The target is small ribosomal subunit protein uS11 from Prochlorococcus marinus.

Target sequence: MAKPTKKTGSKKTKRNVPNGVAHIQSTFNNTIVSIADTAGEVIAWSSAGASGFKGARKGTPFAAQTAAEAAARRALEQGMRQIEVLVRGPGSGRETAIRALQVAGLEITLIRDVTPLPHNGCRRPKRRRV

Starting minibinder: SEMYESLIVVADFMMDVVEVESEDEARELLREFFRVLKARGPSPYHRVIVANMRKIAREMGYGKVFEEAYREAQQ

Modelled complex:
């Protein structure tokens, strides 16, 4: 007889965190979803790769949906109810990820496209493989 | 806002962190993270950015590498 799970009663932070911010970054090769509280601390994140997708499939709408569902579930377990969504990147999964957050049970109060965003204080060396 | 920007900075590096395949790759990426953070200058969200990246690095199995890069950046 197998025990249910190793997690007995989610370890909550004792914070009822009803409001937060989700950030969806979607490229042609990957989608990452992170959810933070209003102080900016990330409480849940997932990516298409963490959801088991490989290679080019990490950039698909299905991979984005799965990543968003996983992150949303984690946030809901911590009491999150309402989110603002920041969306960035050209990937095909960005709208699908937004919908998945909503379907999972988070109320979206604002959607903001933040593409592009400068972080150019120092250029890192970039060498592309040919 | 600055809080949104802090999340975006973390997310940019997350796109690369989830793809690293070795400790050496993780180390180089985290050194670059701290270089970029230093170049951006002081921010009320500096602590939160570092804390978020620490958490993500630990979840990926690179917590020790994170702390090494952090100590190096403080020199």
């Amino acid at each position: 007889m197998a025990k249910p799970t190793k997690k007995t009663g989610s370890k909550k932070t004792k914070r009822n965190v009803p409001n937060g911010v989700a950030h969806i970054q979607s490229t042609f090769n990957n989608t990452i979803v992170s959810i933070a509280d209003t102080a900016g601390e990330v409480i849940a994140w997932s990516s298409a790769g963490a959801s088991g997708f490989k290679g080019a499939r990490k950039g698909t709408p299905f991979a984005a949906q799965t990543a968003a569902e996983a992150a949303a579930r984690r946030a809901l377990e911590q009491g999150m109810r309402q989110i603002e969504v920041l969306v960035r990147g050209p990937g095909s999964g960005r709208e699908t990820a937004i919908r998945a957050l909503q379907v999972a049970g988070l109320e979206i109060t604002l959607i903001r496209d933040v593409t592009p965003l400068p972080h150019n204080g120092c250029r890192r060396p970039k060498r592309r493989r040919v | 806002s600055e809080m949104y920007e802090s999340l975006i900075v973390v997310a940019d590096f997350m796109m690369d962190v989830v793809e690293v395949e070795s400790e050496d790759e993780a180390r180089e990426l985290l050194r670059e993270f701290f270089r970029v953070l230093k170049a951006r200058g002081p921010s009320p969200y500096h602590r939160v950015i570092v804390a978020n990246m620490r958490k993500i690095a630990r979840e990926m199995g690179y917590g020790k590498v994170f702390e090494e890069a952090y100590r190096e950046a403080q020199q």

All structures and binding outcomes here are computed predictions, unsupported by affinity measurements.

## Trial 1

Q: What do the binder swaps Ile8Tyr and Glu59Asp do?

A: Together they are expected to enhance affinity, and this design becomes the current lead. In helix 1, Ile8 touches only target Val114, whereas the larger tyrosine also reaches His23 and Leu86. In helix 3, Asp59 preserves glutamate's hydrogen bond and packing with target Trp45. The ring's wider coverage may outweigh hydrogen bonds lost elsewhere, but neither swap is tested alone.

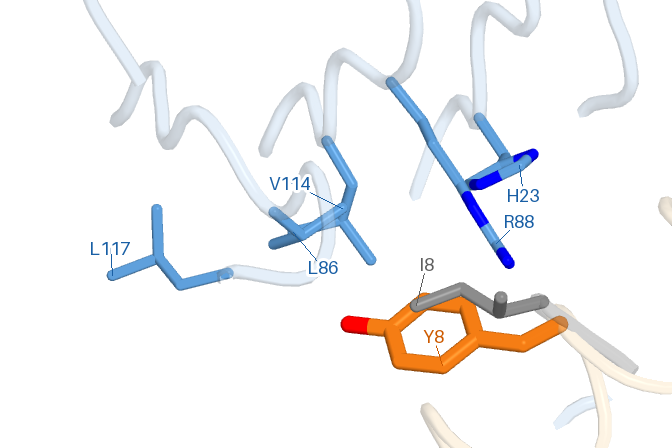
Ile8Tyr (old side chain gray, new orange) with target His23, Leu86 and Val114 (blue). Dashes in these pictures mark polar contacts in a single prediction; some don't hold up in repeat predictions, and the text doesn't count them.

## Trial 2

Q: What if Tyr8Ile is paired with Met15Gln?

A: Predicted binding is about the same, so the current lead stays. Position 8 loses target His23 and Leu86, while Gln15 gives up methionine's packing against target Thr27 and Asn30 but hydrogen-bonds to Gln25. That bond may offset the lost packing.

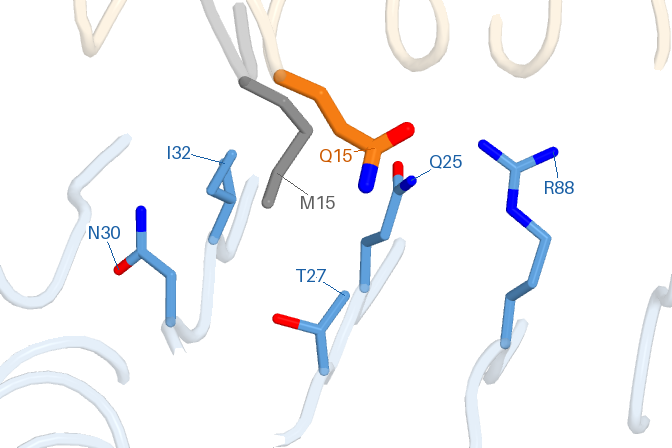
Met15Gln with target Gln25, Thr27, Asn30 and Ile32.

## Trial 3

Q: How does Asn52Pro in helix 3 fare?

A: It is predicted to diminish binding sharply and is dropped. Asn52 hydrogen-bonds to the backbone of target Gly40 and Val42, while the variant cannot be placed reliably. Proline donates no hydrogen bonds and tends to break helices, either of which could be responsible.

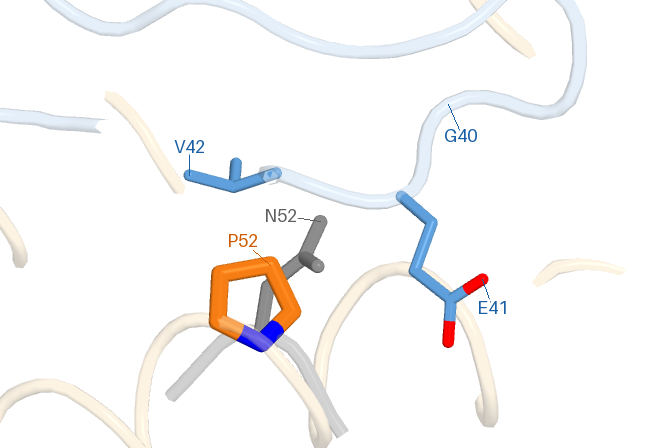
Asn52Pro, overlaid on the earlier pose, with target Gly40, Glu41 and Val42.

## Trial 4

Q: What follows from Tyr4Leu in helix 1?

A: This swap is expected to hurt, so Tyr4 stays. Tyrosine lies against target Val21 and Leu86 and hydrogen-bonds to Glu84; leucine retains only Leu86. Binder Leu7 also loses its packing, suggesting that the ring helps seat this end of the helix.

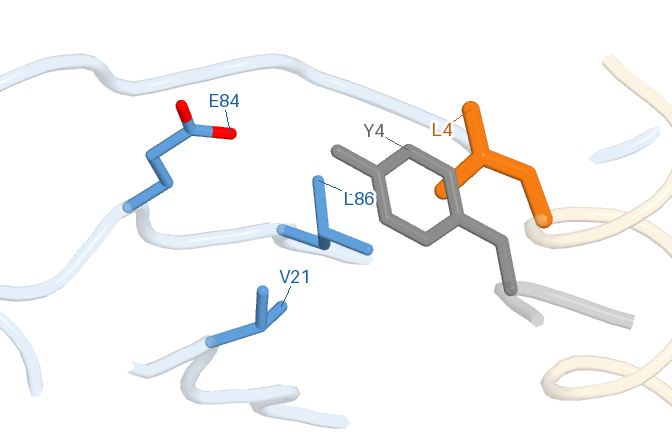
Tyr4Leu with target Val21, Glu84 and Leu86.

## Trial 5

Q: And Val9Phe, in the same helix?

A: It is predicted to boost binding and joins the current lead. Neither side chain holds a consistent contact with the target, so the contacts leave the gain unexplained.

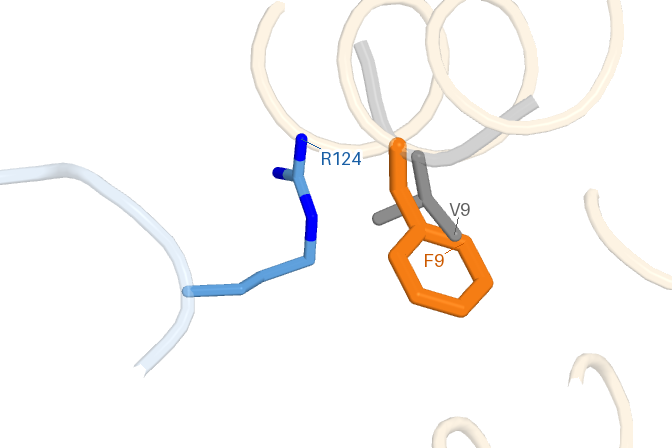
Val9Phe with target Arg124.

## Trial 6

Q: What happens when Phe9Trp enlarges that ring?

A: It is expected to reduce affinity greatly, and Phe9 remains. Tryptophan only grazes target Leu117, but the binder shifts: its Leu7 loses target Ala36 and its Met14 loses target Trp45, although its Tyr8 gains target Arg88. The extra bulk may disturb how helix 1 sits.

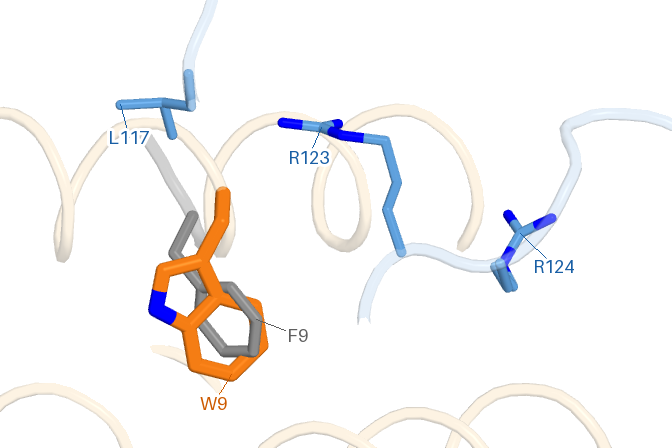
Phe9Trp with target Leu117, Arg123 and Arg124.

## Trial 7

Q: How do Asn52Leu and Asp59Leu affect the design?

A: The pair is expected to hurt badly and is discarded. No dependable bound structure emerges. Leucine side chains cannot replace the hydrogen bonds from Asn52 to the target backbone or from Asp59 to target Trp45, so helix 3 probably loses its polar anchors. Each swap's share is unknown.

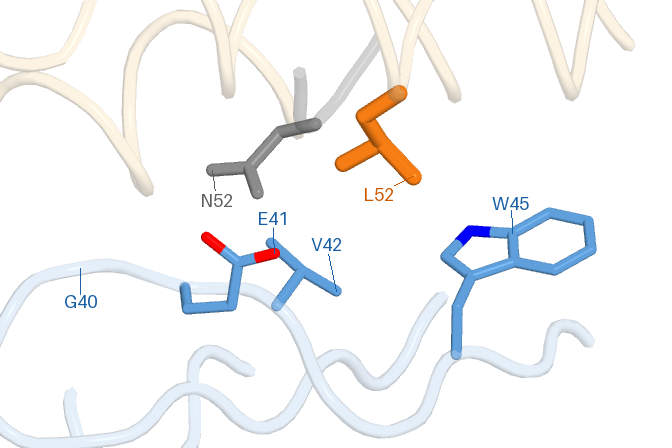
Asn52Leu with target Gly40, Glu41, Val42 and Trp45.

## Trial 8

Q: What does Asp59Ala do alone?

A: It is predicted to diminish binding, so Asp59 stays. Alanine still touches target Trp45 but loses the hydrogen bond. That bond appears to matter, since new contacts from binder Val36 and Lys55 do not compensate.

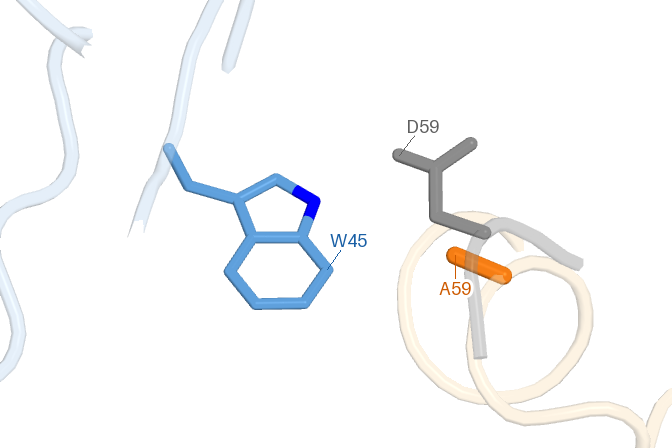
Asp59Ala with target Trp45.

## Trial 9

Q: What comes of Tyr4Pro with Asp59Gln?

A: They are expected to reduce affinity steeply and are dropped. Pro4 keeps target Leu86 but loses Val21 and Glu84, and the binder moves. Gln59 preserves both interactions with target Trp45, making the loss of tyrosine to a helix-straining proline the likelier cause.

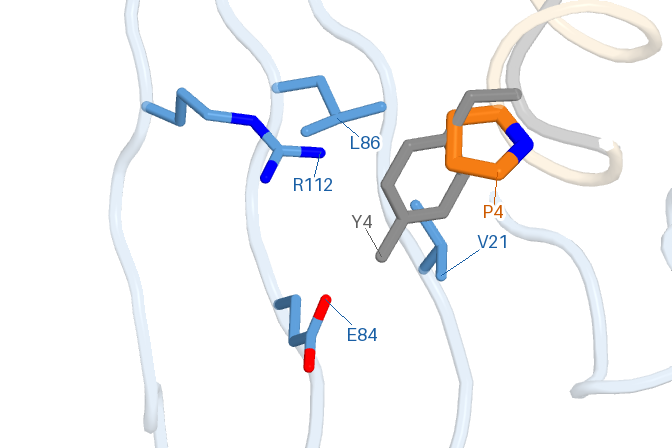
Tyr4Pro with target Val21, Glu84 and Leu86.

## Trial 10

Q: How do Met3Phe and Leu7Ala fare in helix 1?

A: They are predicted to diminish binding severely, and neither is kept. Phe3 adds target Val21, Thr38 and Ala39 to methionine's Gly40 contact. Ala7 touches target His23 instead of leucine's Val21, Ala36 and Gly40, and the binder repositions. Alanine may be too small to cover this nonpolar patch, though its effect is not isolated.

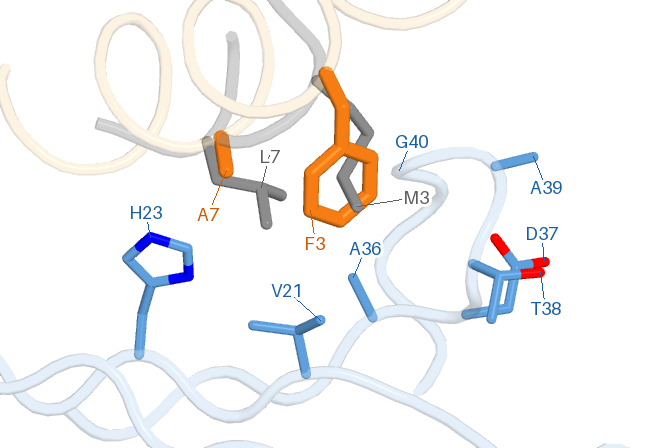
Met3Phe and Leu7Ala with target Val21, His23, Ala36 and Gly40.

## Trial 11

Q: What about Tyr4Phe with Tyr45Leu?

A: The combination is expected to hurt and is set aside. Phe4 still meets target Val21 and Leu86 but lacks the hydroxyl that bonds to Glu84. In a binder loop, position 45 loses only a glancing touch on target Ala39. The missing hydrogen bond is a plausible cause, but either swap could contribute.

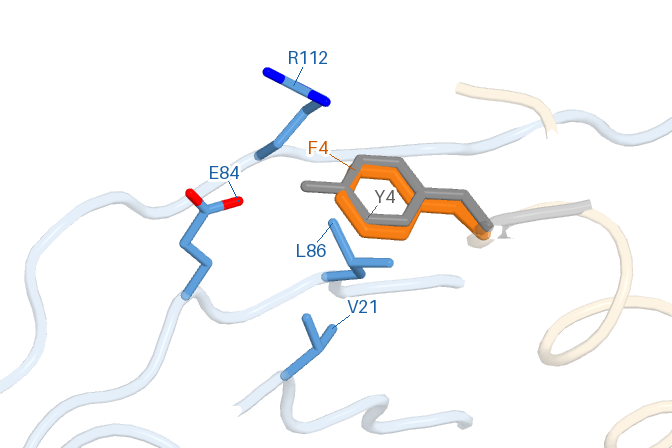
Tyr4Phe with target Val21, Glu84 and Leu86.

## Trial 12

Q: What results from Ala11Gly and Ala51Arg?

A: They are expected to enhance affinity, and both enter the current lead. Ala11 only brushes target His23 and Gln25, whereas Gly11 bonds to Gln25 through its backbone, perhaps by allowing a closer approach. In helix 3, the long, positive Arg51 forms a salt bridge with target Glu41, where alanine has no lasting contact. Either swap or both may supply the gain.

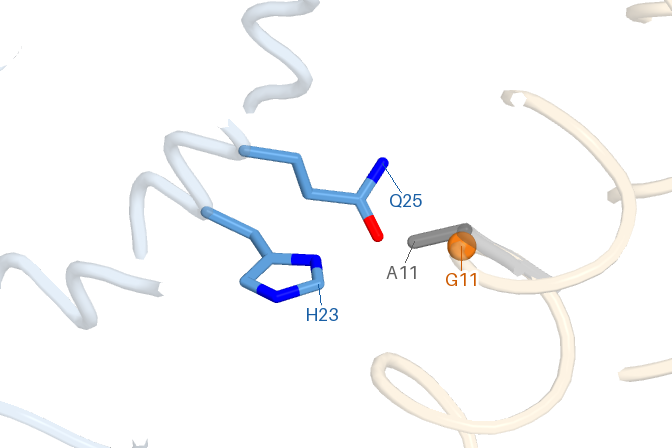
Ala11Gly with target His23 and Gln25.

## Trial 13

Q: What if Met3Phe comes with Lys55Ala?

A: This pair is expected to reduce affinity and is dropped. Phe3 adds target Val21 and Ala39, while position 55 loses faint contact with target Val42 and Ile43. The contacts do not clearly explain the decline; touching more residues need not mean fitting better.

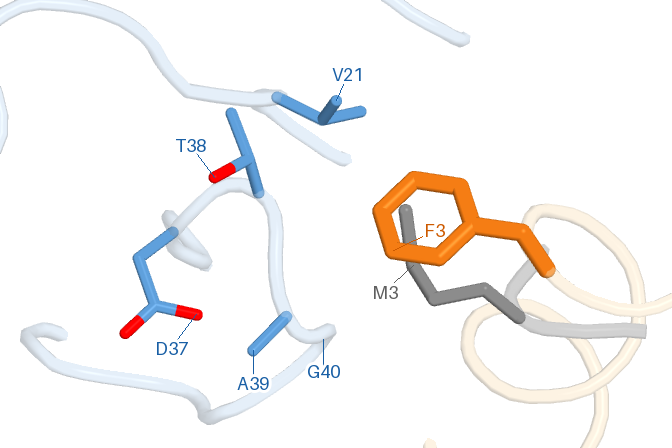
Met3Phe with target Val21, Thr38, Ala39 and Gly40.

## Trial 14

Q: How do Arg40Lys in helix 2 and Tyr45Arg perform?

A: They are predicted to diminish binding, leaving the current lead unchanged. Neither new side chain steadily engages the target. Tyr45's light touch on target Ala39 disappears, as does binder Met14's packing against target Ser34, but the cause is uncertain.

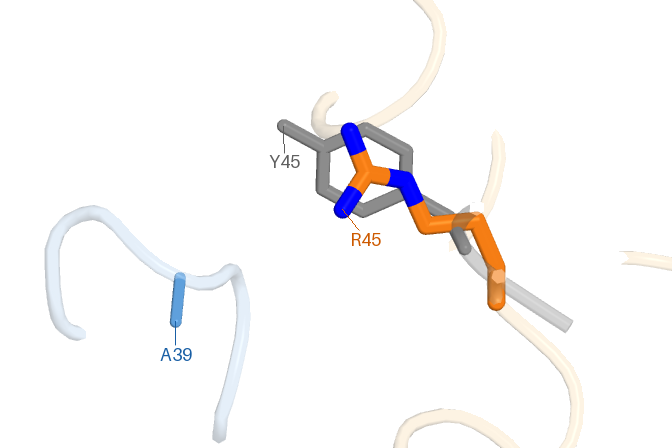
Tyr45Arg with target Ala39.

## Trial 15

Q: What is the effect of Asp12Glu and Glu19Arg in helix 1?

A: Expected affinity is essentially unchanged, and neither is adopted. Glu12 maintains the salt bridge to target Arg88. Arg19 forfeits a hydrogen bond to target Asn30 and a salt bridge to Lys58, suggesting that these are dispensable here.

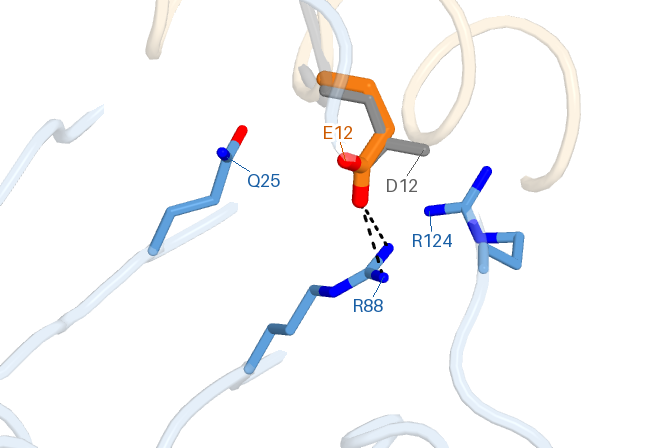
Asp12Glu with target Gln25, Arg88 and Arg124.

## Trial 16

Q: And Arg40Ala with Asn52Ser?

A: They are expected neither to help nor to hurt, so the current lead stands. Binder position 40 has no stable target contact either way. Ser52 loses target Gly40 and Glu41 but keeps the hydrogen bond to Val42's backbone, so a small polar donor may suffice.

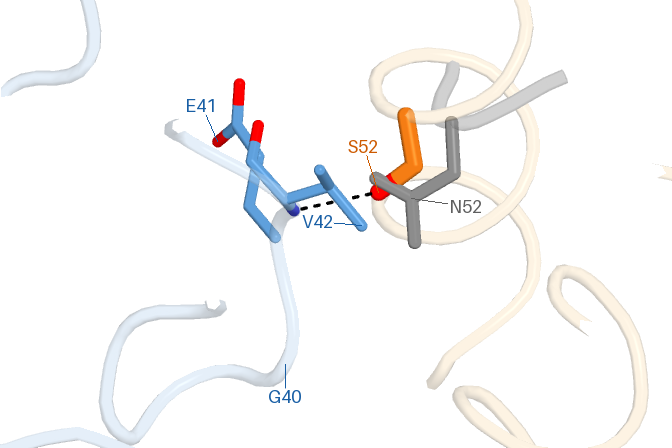
Asn52Ser with target Gly40, Glu41 and Val42.

## Trial 17

Q: What does His46Tyr in helix 3 do?

A: Predicted binding holds roughly level, and the swap is not kept. This fits a position where neither ring makes sustained contact with the target.

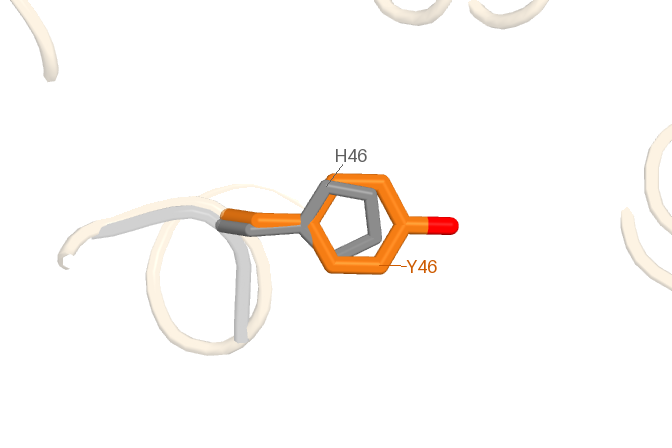
His46Tyr, with no target residue near enough to draw.

## Trial 18

Q: How does Gly11Ser fare?

A: It is expected to leave affinity about the same, so Gly11 remains. Serine hydrogen-bonds to target His23 and Gln25, replacing glycine's backbone bond to Gln25. Other contacts appear, while binder Met14 loses target Ser34. The new polar bonds may merely repay the cost of displacing water.

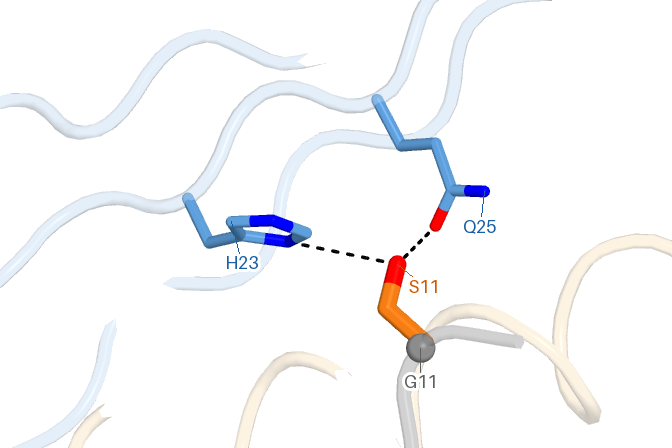
Gly11Ser with target His23 and Gln25.

## What the target wants

The best design comes from trial 12. It carries Ile8Tyr, Val9Phe, Ala11Gly, Ala51Arg and Glu59Asp, which together are predicted to boost binding greatly over the start, with a confidently modelled interface.

Final sequence: SEMYESLYFVGDFMMDVVEVESEDEARELLREFFRVLKARGPSPYHRVIVRNMRKIARDMGYGKVFEEAYREAQQ

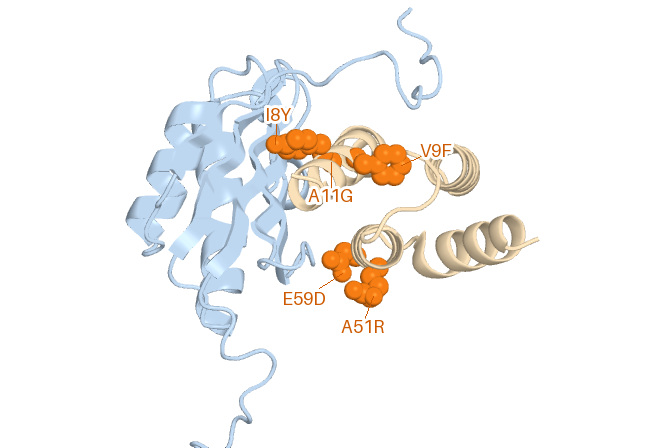
The final complex, with the target pale blue, the binder pale orange and changed side chains as orange spheres.

In binder helix 1, the predictions favor Tyr4, with its ring against target Val21 and Leu86 and its hydroxyl bonded to Glu84. Binder Leu7, Tyr8, Met14, Met15 and Val18 supply further packing, though their individual contributions are untested. Glycine or serine suits position 11 beside target Gln25, and an acid suits position 12 opposite target Arg88. Phenylalanine is preferred at position 9, for unclear reasons.

In helix 3, they favor asparagine or serine at 52 to bond with the target backbone, and a hydrogen-bond acceptor at 59 for target Trp45, which binder Ile56 and Met60 also cover. Arginine at 51, tested only alongside Gly11, complements target Glu41.

The predictions argue against proline at 52, tryptophan at 9, replacing Tyr4 and stripping helix 3 of its hydrogen bonds. Designs with Phe3, Ala7 or a replaced Tyr45 also fare worse, though each includes a second swap.